User: The target is a GrpB family protein from Anaerolineaceae.

Target sequence: MLVADAAIGIILEELTEVWIEHIGSTAVPGLAGSGIIDLMLISSPDQIEPVQKALDRLGFQQPHPNDPLSSTPLVRVASMPYEGKSYLINLYIVDKDSPRVNQFRTFRDRLRLDPAFRSAYQDLKRSFFARGSLSPSEYTRVKSEFIQRALS

Starting nanobody, numbered sequentially like the target: QVQLVESGGGLVQAGGSLRLSCTASGRTFSIEYMAWFRQAPGKERDRVSAIHLVVGWIWYHDSVKGRFTISRDNAKNTVYLQMNSLKPEDTAVYYCAARDGRPSYGRKREYYWGQGTQVTVSS

Reply: All structures and binding effects here are inferred by computation, not observed.

User: The first mutant has arginine in place of the binder's Tyr33 (CDR1) and aspartate in place of Gly106 (CDR3). Tyr33 rests against target Glu13, and Gly106 grazes target Thr16. Can it out-bind the starting design, our reference?

Reply: No, it is predicted to fall far short. No reliable binding mode emerges, so either mutation could be responsible.

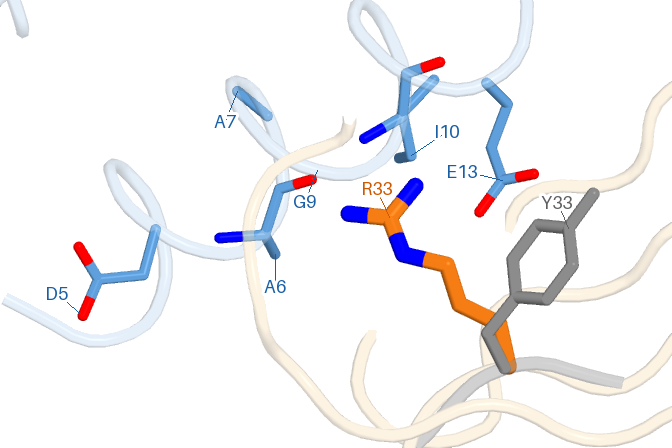
Arginine in place of Tyr33 near target Gly9, Ile10 and Glu13, with old side chains gray, new ones orange and the target blue. Here and below, any dashes link polar atoms that lie close in one sampled model; some don't hold up in repeat predictions, and the text doesn't count them.

User: Would tyrosines in place of His52 (CDR2) and Arg107 (CDR3) make the binder better? His52 lies against target Ala6 and Ile10, and Arg107 forms a salt bridge with target Glu17.

Reply: Probably not; predicted binding looks much worse, with no dependable placement. The larger ring at 52 may crowd the target helix, and tyrosine at 107 cannot form a salt bridge.

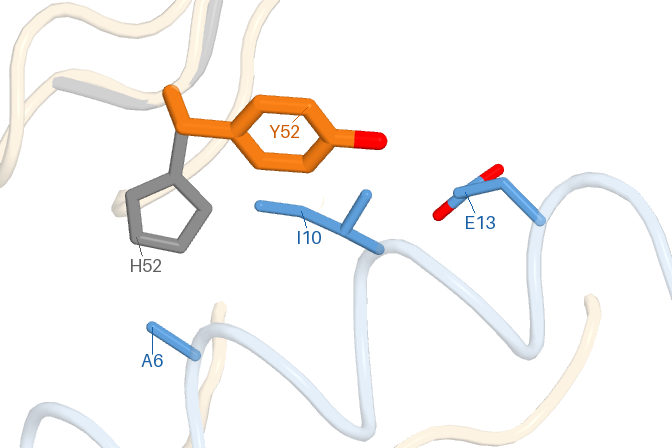
Tyrosine in place of His52, overlaid on the reference pose by target Ala6, Ile10 and Glu13.

User: Take threonine in place of Ile31 (CDR1) and arginine in place of Tyr105 (CDR3). Ile31 has no lasting contact; Tyr105 touches target Leu12 and Trp19 and hydrogen-bonds to Ile20's backbone. Tell me whether binding ends up better or worse.

Reply: Better, as predicted, so this becomes the reference. Thr31 makes no steady contact, while Arg105 lies against Trp19. Binder Arg102 gains a salt bridge with target Asp5, and Pro103 meets target Gly9 and Leu12, though Arg99 loses its bond to Gly9's backbone. Arginine suits aromatic surfaces and may let CDR3 settle differently, but its effect isn't isolated.

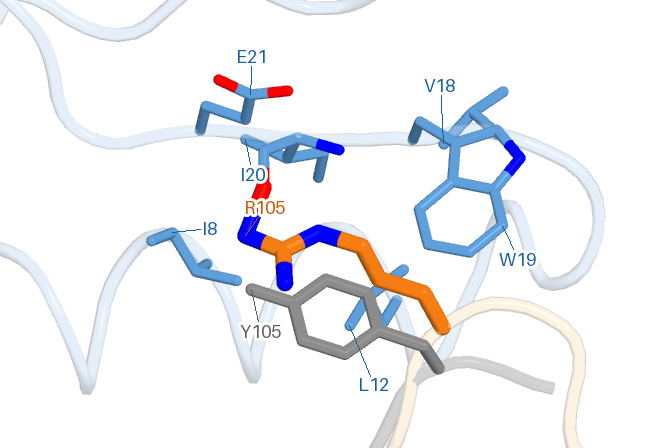
Arginine in place of Tyr105, with target Leu12, Val18 and Trp19.

User: In CDR3, Arg99 salt-bridges target Glu13, Tyr111 hydrogen-bonds to it, and Arg105 touches target Trp19. How's binding affected by serine in place of Arg99, lysine in place of Arg105 and leucine in place of Tyr111?

Reply: Very negatively, in the prediction, which finds no convincing complex. Removing Glu13's charged partner and a hydrogen-bond donor together is a plausible cause, though the lysine may contribute.

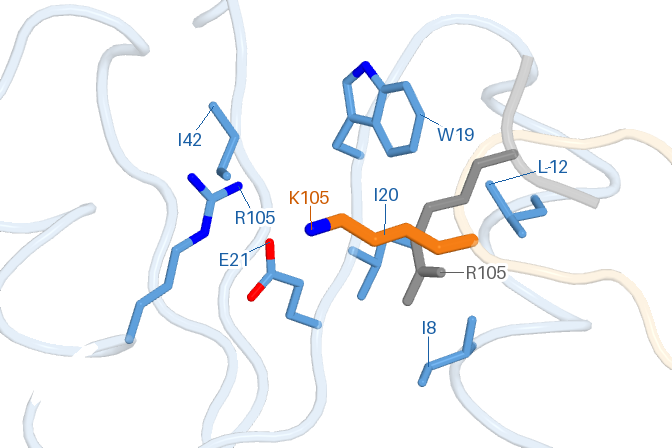
Lysine in place of Arg105, overlaid on the reference pose near target Leu12 and Trp19.

User: Consider phenylalanine in place of Tyr33, tyrosine in place of His52 and glycine in place of Val54 (CDR2). The originals touch target Glu13, Ala6 with Ile10, and Tyr82, respectively. Can this mutant out-bind the reference?

Reply: No, its predicted binding falls far short, and its position is uncertain. Glycine removes a hydrophobic side chain beside Tyr82, and the ring changes may disturb the fit against the helix.

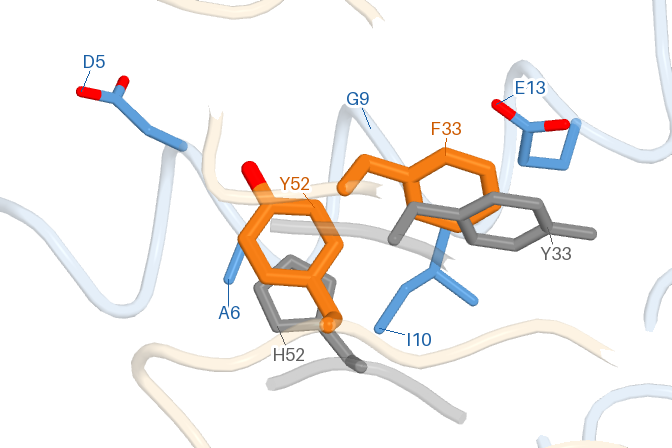
Phenylalanine in place of Tyr33 and tyrosine in place of His52, with target Ala6, Ile10 and Glu13.

User: Neither Ile58 (CDR2) nor Asp100 (CDR3) steadily touches the target. Would threonine in place of each make the binder better?

Reply: Probably not; it looks much worse, with no trustworthy complex predicted. Target contacts don't explain this. Either residue might support its loop's shape.

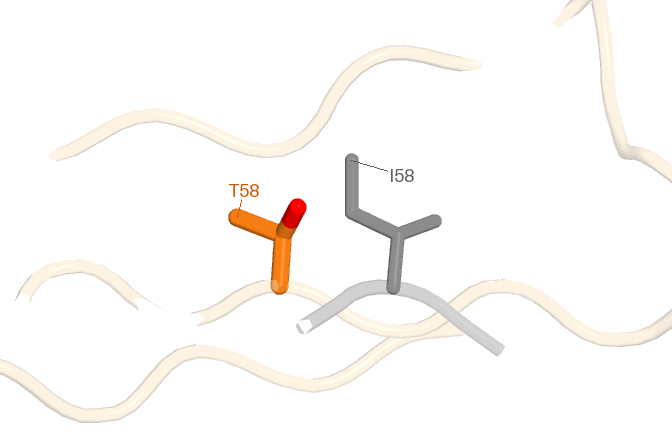
Threonine in place of Ile58, with no target residue near enough to draw.

User: Now there is tyrosine in place of His52, beside target Ala6 and Ile10, and phenylalanine in place of Trp57 (CDR2). Trp57 covers target Ile10 and Leu58 and hydrogen-bonds to Leu58's backbone. Is binding better or worse?

Reply: Far worse, by prediction, and no clear pose forms. Phenylalanine is smaller and lacks tryptophan's ring NH. Tyrosine at 52 has fared badly with every set of companions, suggesting limited room there, though it is never tested alone.

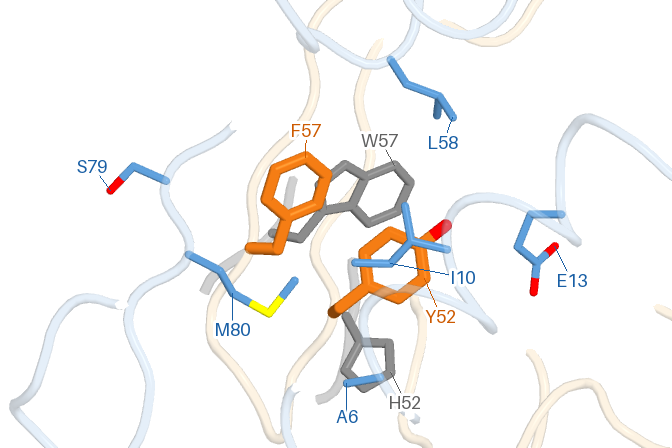
Tyrosine in place of His52 and phenylalanine in place of Trp57, with target Ala6, Ile10 and Leu58.

User: In CDR2, Gly56 shares a backbone hydrogen bond with target Pro81, while Trp59 touches target Leu58 and bonds to Arg57's backbone. How's binding affected by glutamate in place of Gly56 and leucine in place of Trp59?

Reply: Positively, according to the prediction, and both mutations enter the reference. Glu56 keeps the backbone bond and adds packing against Pro81, while Leu59 only brushes Arg57. The added packing may help, and the large ring at 59 seems dispensable.

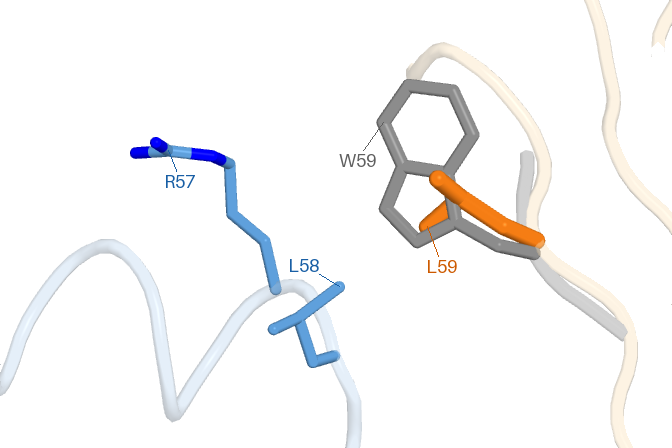
Leucine in place of Trp59, with target Arg57 and Leu58.

User: In CDR3, Ser104 skims target Leu12, and Arg105 now rests on target Val18 and Trp19. Can a mutant with tyrosine in place of both out-bind the reference?

Reply: No, it is predicted to fall short. Tyr104 still only skims Leu12, while Tyr105 touches target Ile8, Trp19, Ile20 and Glu21. However, binder Gly106 and Arg109 lose hydrogen bonds to the backbone of target Thr16 and Glu13, respectively. The rings may draw CDR3 away from these anchors.

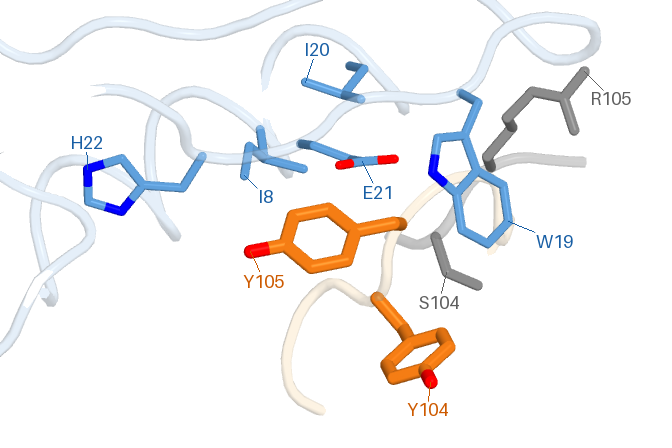
Tyrosines in place of Ser104 and Arg105, with the old binder overlaid on the new pose by target Ile8, Trp19 and Ile20.

User: Would serine in place of Phe29 (CDR1), leucine in place of Ser104 and proline in place of Lys108 (CDR3) make the binder better? Only Ser104 reaches the target, faintly, at Leu12.

Reply: Probably, yes; predicted binding improves, making this the reference. None of the new residues steadily touches the target, but binder Arg105 gains packing on target Glu17 and a bond to Val18's backbone. The benefit is probably indirect, perhaps from proline stiffening CDR3, though no single mutation can be credited.

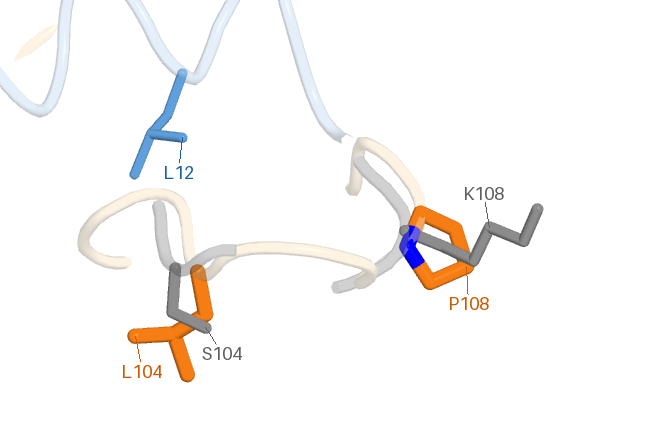
Leucine in place of Ser104 and proline in place of Lys108, with target Leu12.

User: In CDR3, Arg102 salt-bridges target Asp5. Arg109 bonds to the backbone of target Glu13 and Glu14 and lies against Glu13 and Thr16. Tell me whether isoleucine in place of Arg102 and glutamine in place of Arg109 leave binding better or worse.

Reply: Worse, as computed. Ile102 touches Asp5 without a salt bridge, and Gln109 merely grazes Leu12, Glu13 and Thr16. This acidic surface probably prefers positive charge, and glutamine may be too short to reach the backbone oxygens.

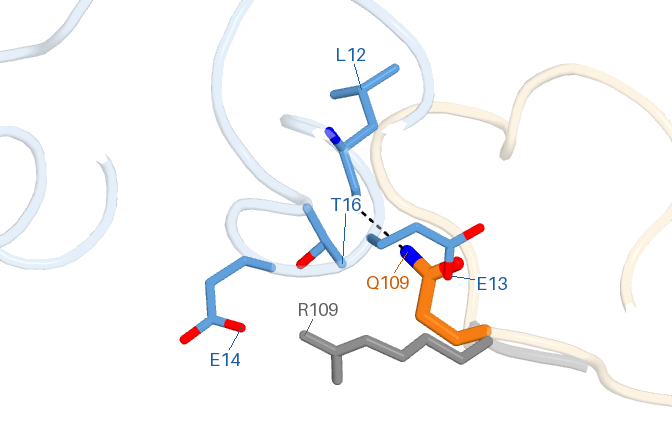
Glutamine in place of Arg109, with target Leu12, Glu13, Glu14 and Thr16.

User: How's binding affected by isoleucine in place of Leu59 and asparagine in place of Arg105? Leu59 brushes target Arg57 and Leu58; Arg105 lies along target Glu17, Val18 and Trp19, bonding to the backbone of the first two.

Reply: Very negatively, the prediction says. Ile59 sits against Leu58, but Asn105 has no steady contact, and binder Gly106 loses its bond to Thr16. Asparagine probably lacks the reach to hold this part of CDR3 down.

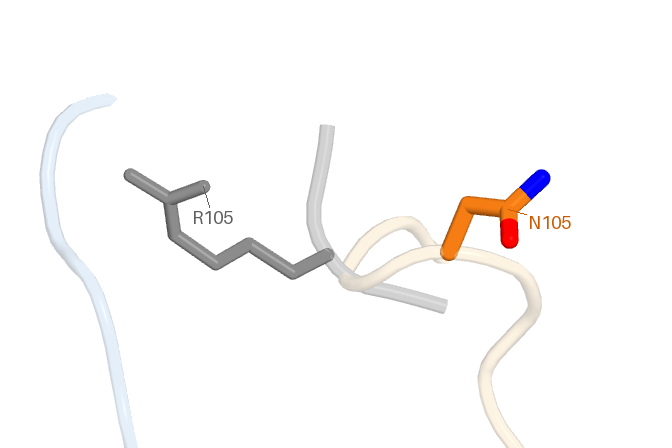
Asparagine in place of Arg105, with the old binder overlaid on the new pose and no target residue near enough to draw.

User: Take phenylalanine in place of Leu59, tryptophan in place of Pro103 (CDR3) and lysine in place of Arg105. The originals meet target Arg57 and Leu58, Gly9 and Leu12, and Glu17 through Trp19, respectively. Can this mutant out-bind the reference?

Reply: No, it falls far short in the prediction. Phe59 makes only glancing contact, and Trp103 keeps proline's partners. Lys105 loses steady contact, and Gly106's bond to Thr16 disappears. Charge alone seems insufficient at 105, where arginine's flat, hydrogen-bonding tip may matter, although tryptophan could also distort the loop.

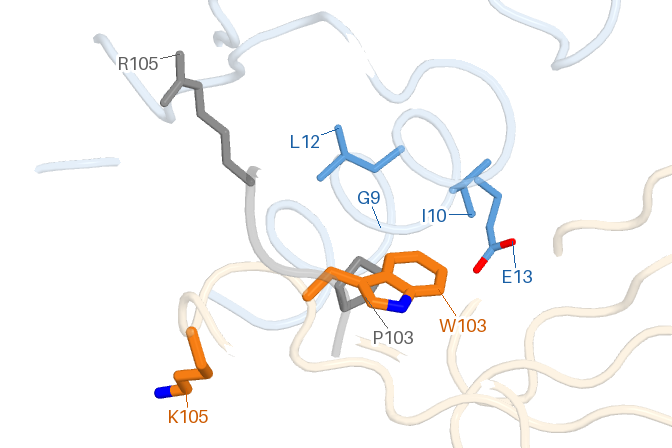
Tryptophan in place of Pro103 and lysine in place of Arg105, with the old binder overlaid on the new pose by target Gly9 and Leu12.

User: Would leucine in place of Glu56 and tyrosine in place of Gly106 make the binder better? Glu56 touches target Pro81 and shares a backbone bond with it; Gly106 shares one with target Thr16.

Reply: Probably not; predicted binding looks much worse. Leu56 preserves the Pro81 contacts, but Tyr106 loses the Thr16 bond and only brushes target Trp19. Binder Arg102 also parts from Asp5. Position 106 may need glycine's compactness or flexibility, which would fit the earlier aspartate mutant too.

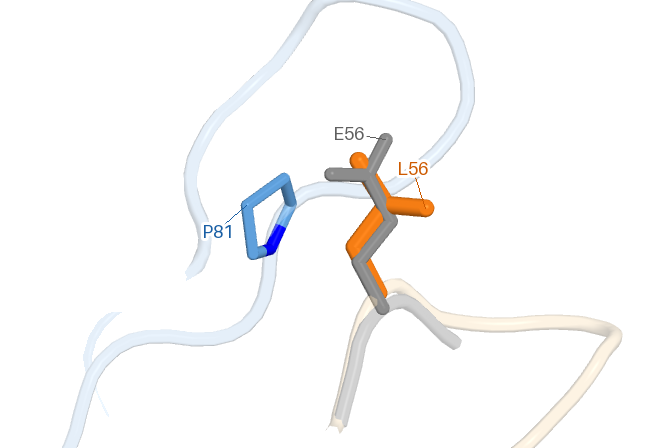
Leucine in place of Glu56, with target Pro81.

User: Tyr33 rests on target Glu13, and Arg99 salt-bridges it. Tell me whether phenylalanine in place of Tyr33 and tyrosine in place of Arg99 leave binding better or worse.

Reply: Much worse, by prediction. Phe33 touches target Gly9, Ile10 and Glu13, and Tyr99 hydrogen-bonds to Glu13. Binder Arg47 picks up a salt bridge there, but CDR3 loses contacts with Gly9, Thr16 and Glu17. Neutral rings around Glu13 may shift the loop out of position.

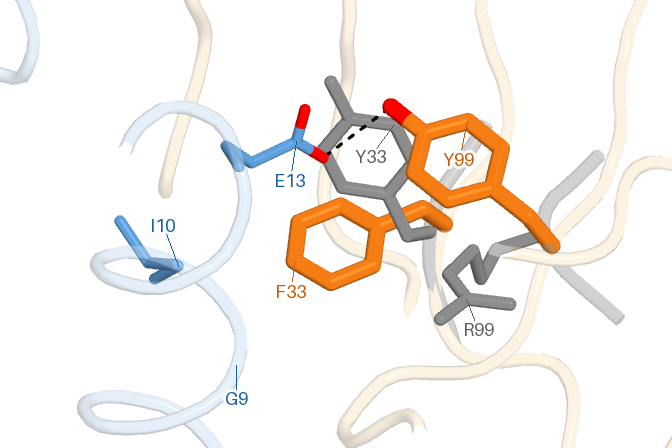
Phenylalanine in place of Tyr33 and tyrosine in place of Arg99, with target Gly9, Ile10 and Glu13.

User: How's binding affected by leucine in place of Arg105 and asparagine in place of Arg109? These arginines bond to the target backbone at Glu17 and Val18, and at Glu13 and Glu14, respectively.

Reply: Very negatively; no credible complex is predicted. Both replacements are shorter and uncharged, so they probably cannot maintain those bonds.

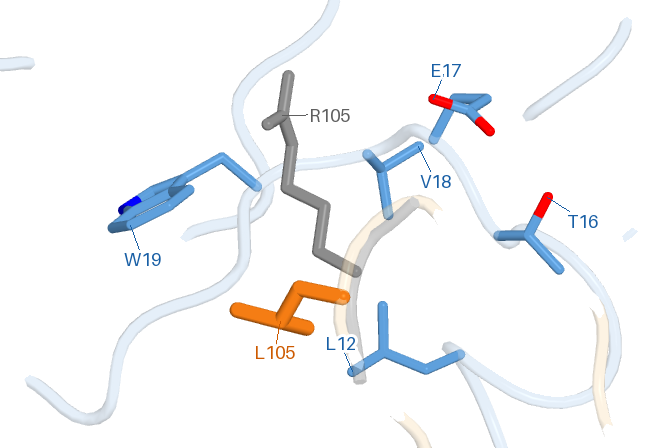
Leucine in place of Arg105, overlaid on the reference pose by target Glu17, Val18 and Trp19.

User: Which design comes out best?

Reply: The one carrying Ser29, Thr31, Glu56, Leu59, Leu104, Arg105 and Pro108. It is predicted to bind far better than the start, with moderate confidence in its interface.

Final sequence: QVQLVESGGGLVQAGGSLRLSCTASGRTSSTEYMAWFRQAPGKERDRVSAIHLVVEWILYHDSVKGRFTISRDNAKNTVYLQMNSLKPEDTAVYYCAARDGRPLRGRPREYYWGQGTQVTVSS

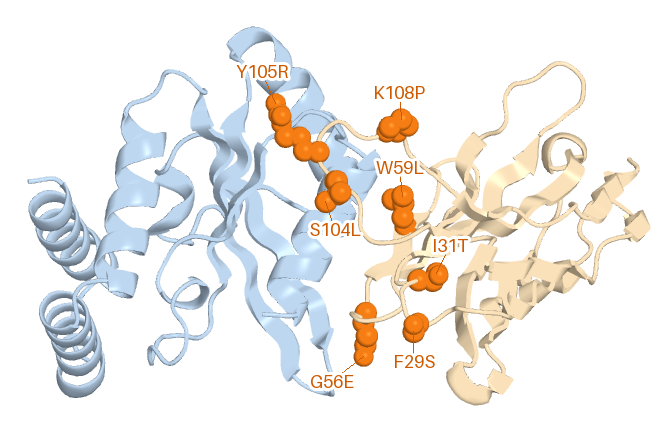
The final complex, with the target pale blue, the binder pale orange and side chains changed from the start as orange spheres.

User: What does this target want from a binder?

Reply: The predictions favor CDR3 arginines along its acidic helix and the following loop: Arg99 at target Glu13, Arg102 at Asp5, Arg109 at the Glu13 and Glu14 backbone, and Arg105 along Glu17 through Trp19. Binder Tyr33 and Tyr111 also meet Glu13, and framework Arg47 pairs with Glu14. Pro103 fits against target Gly9 and Leu12, while Gly106 bonds to Thr16.

CDR2 supplies mostly hydrophobic packing: His52 on target Ala6 and Ile10, Val54 and Val55 around Met80 and Tyr82, and Trp57 on Ile10 and Leu58, with Glu56 at Pro81.

The predictions argue against replacing those CDR3 arginines, even with lysine at 105, putting tyrosine at 52, adding a side chain at 106, or assuming that residues without contacts are free to change. Since mutations always come in groups, each positional preference remains an inference.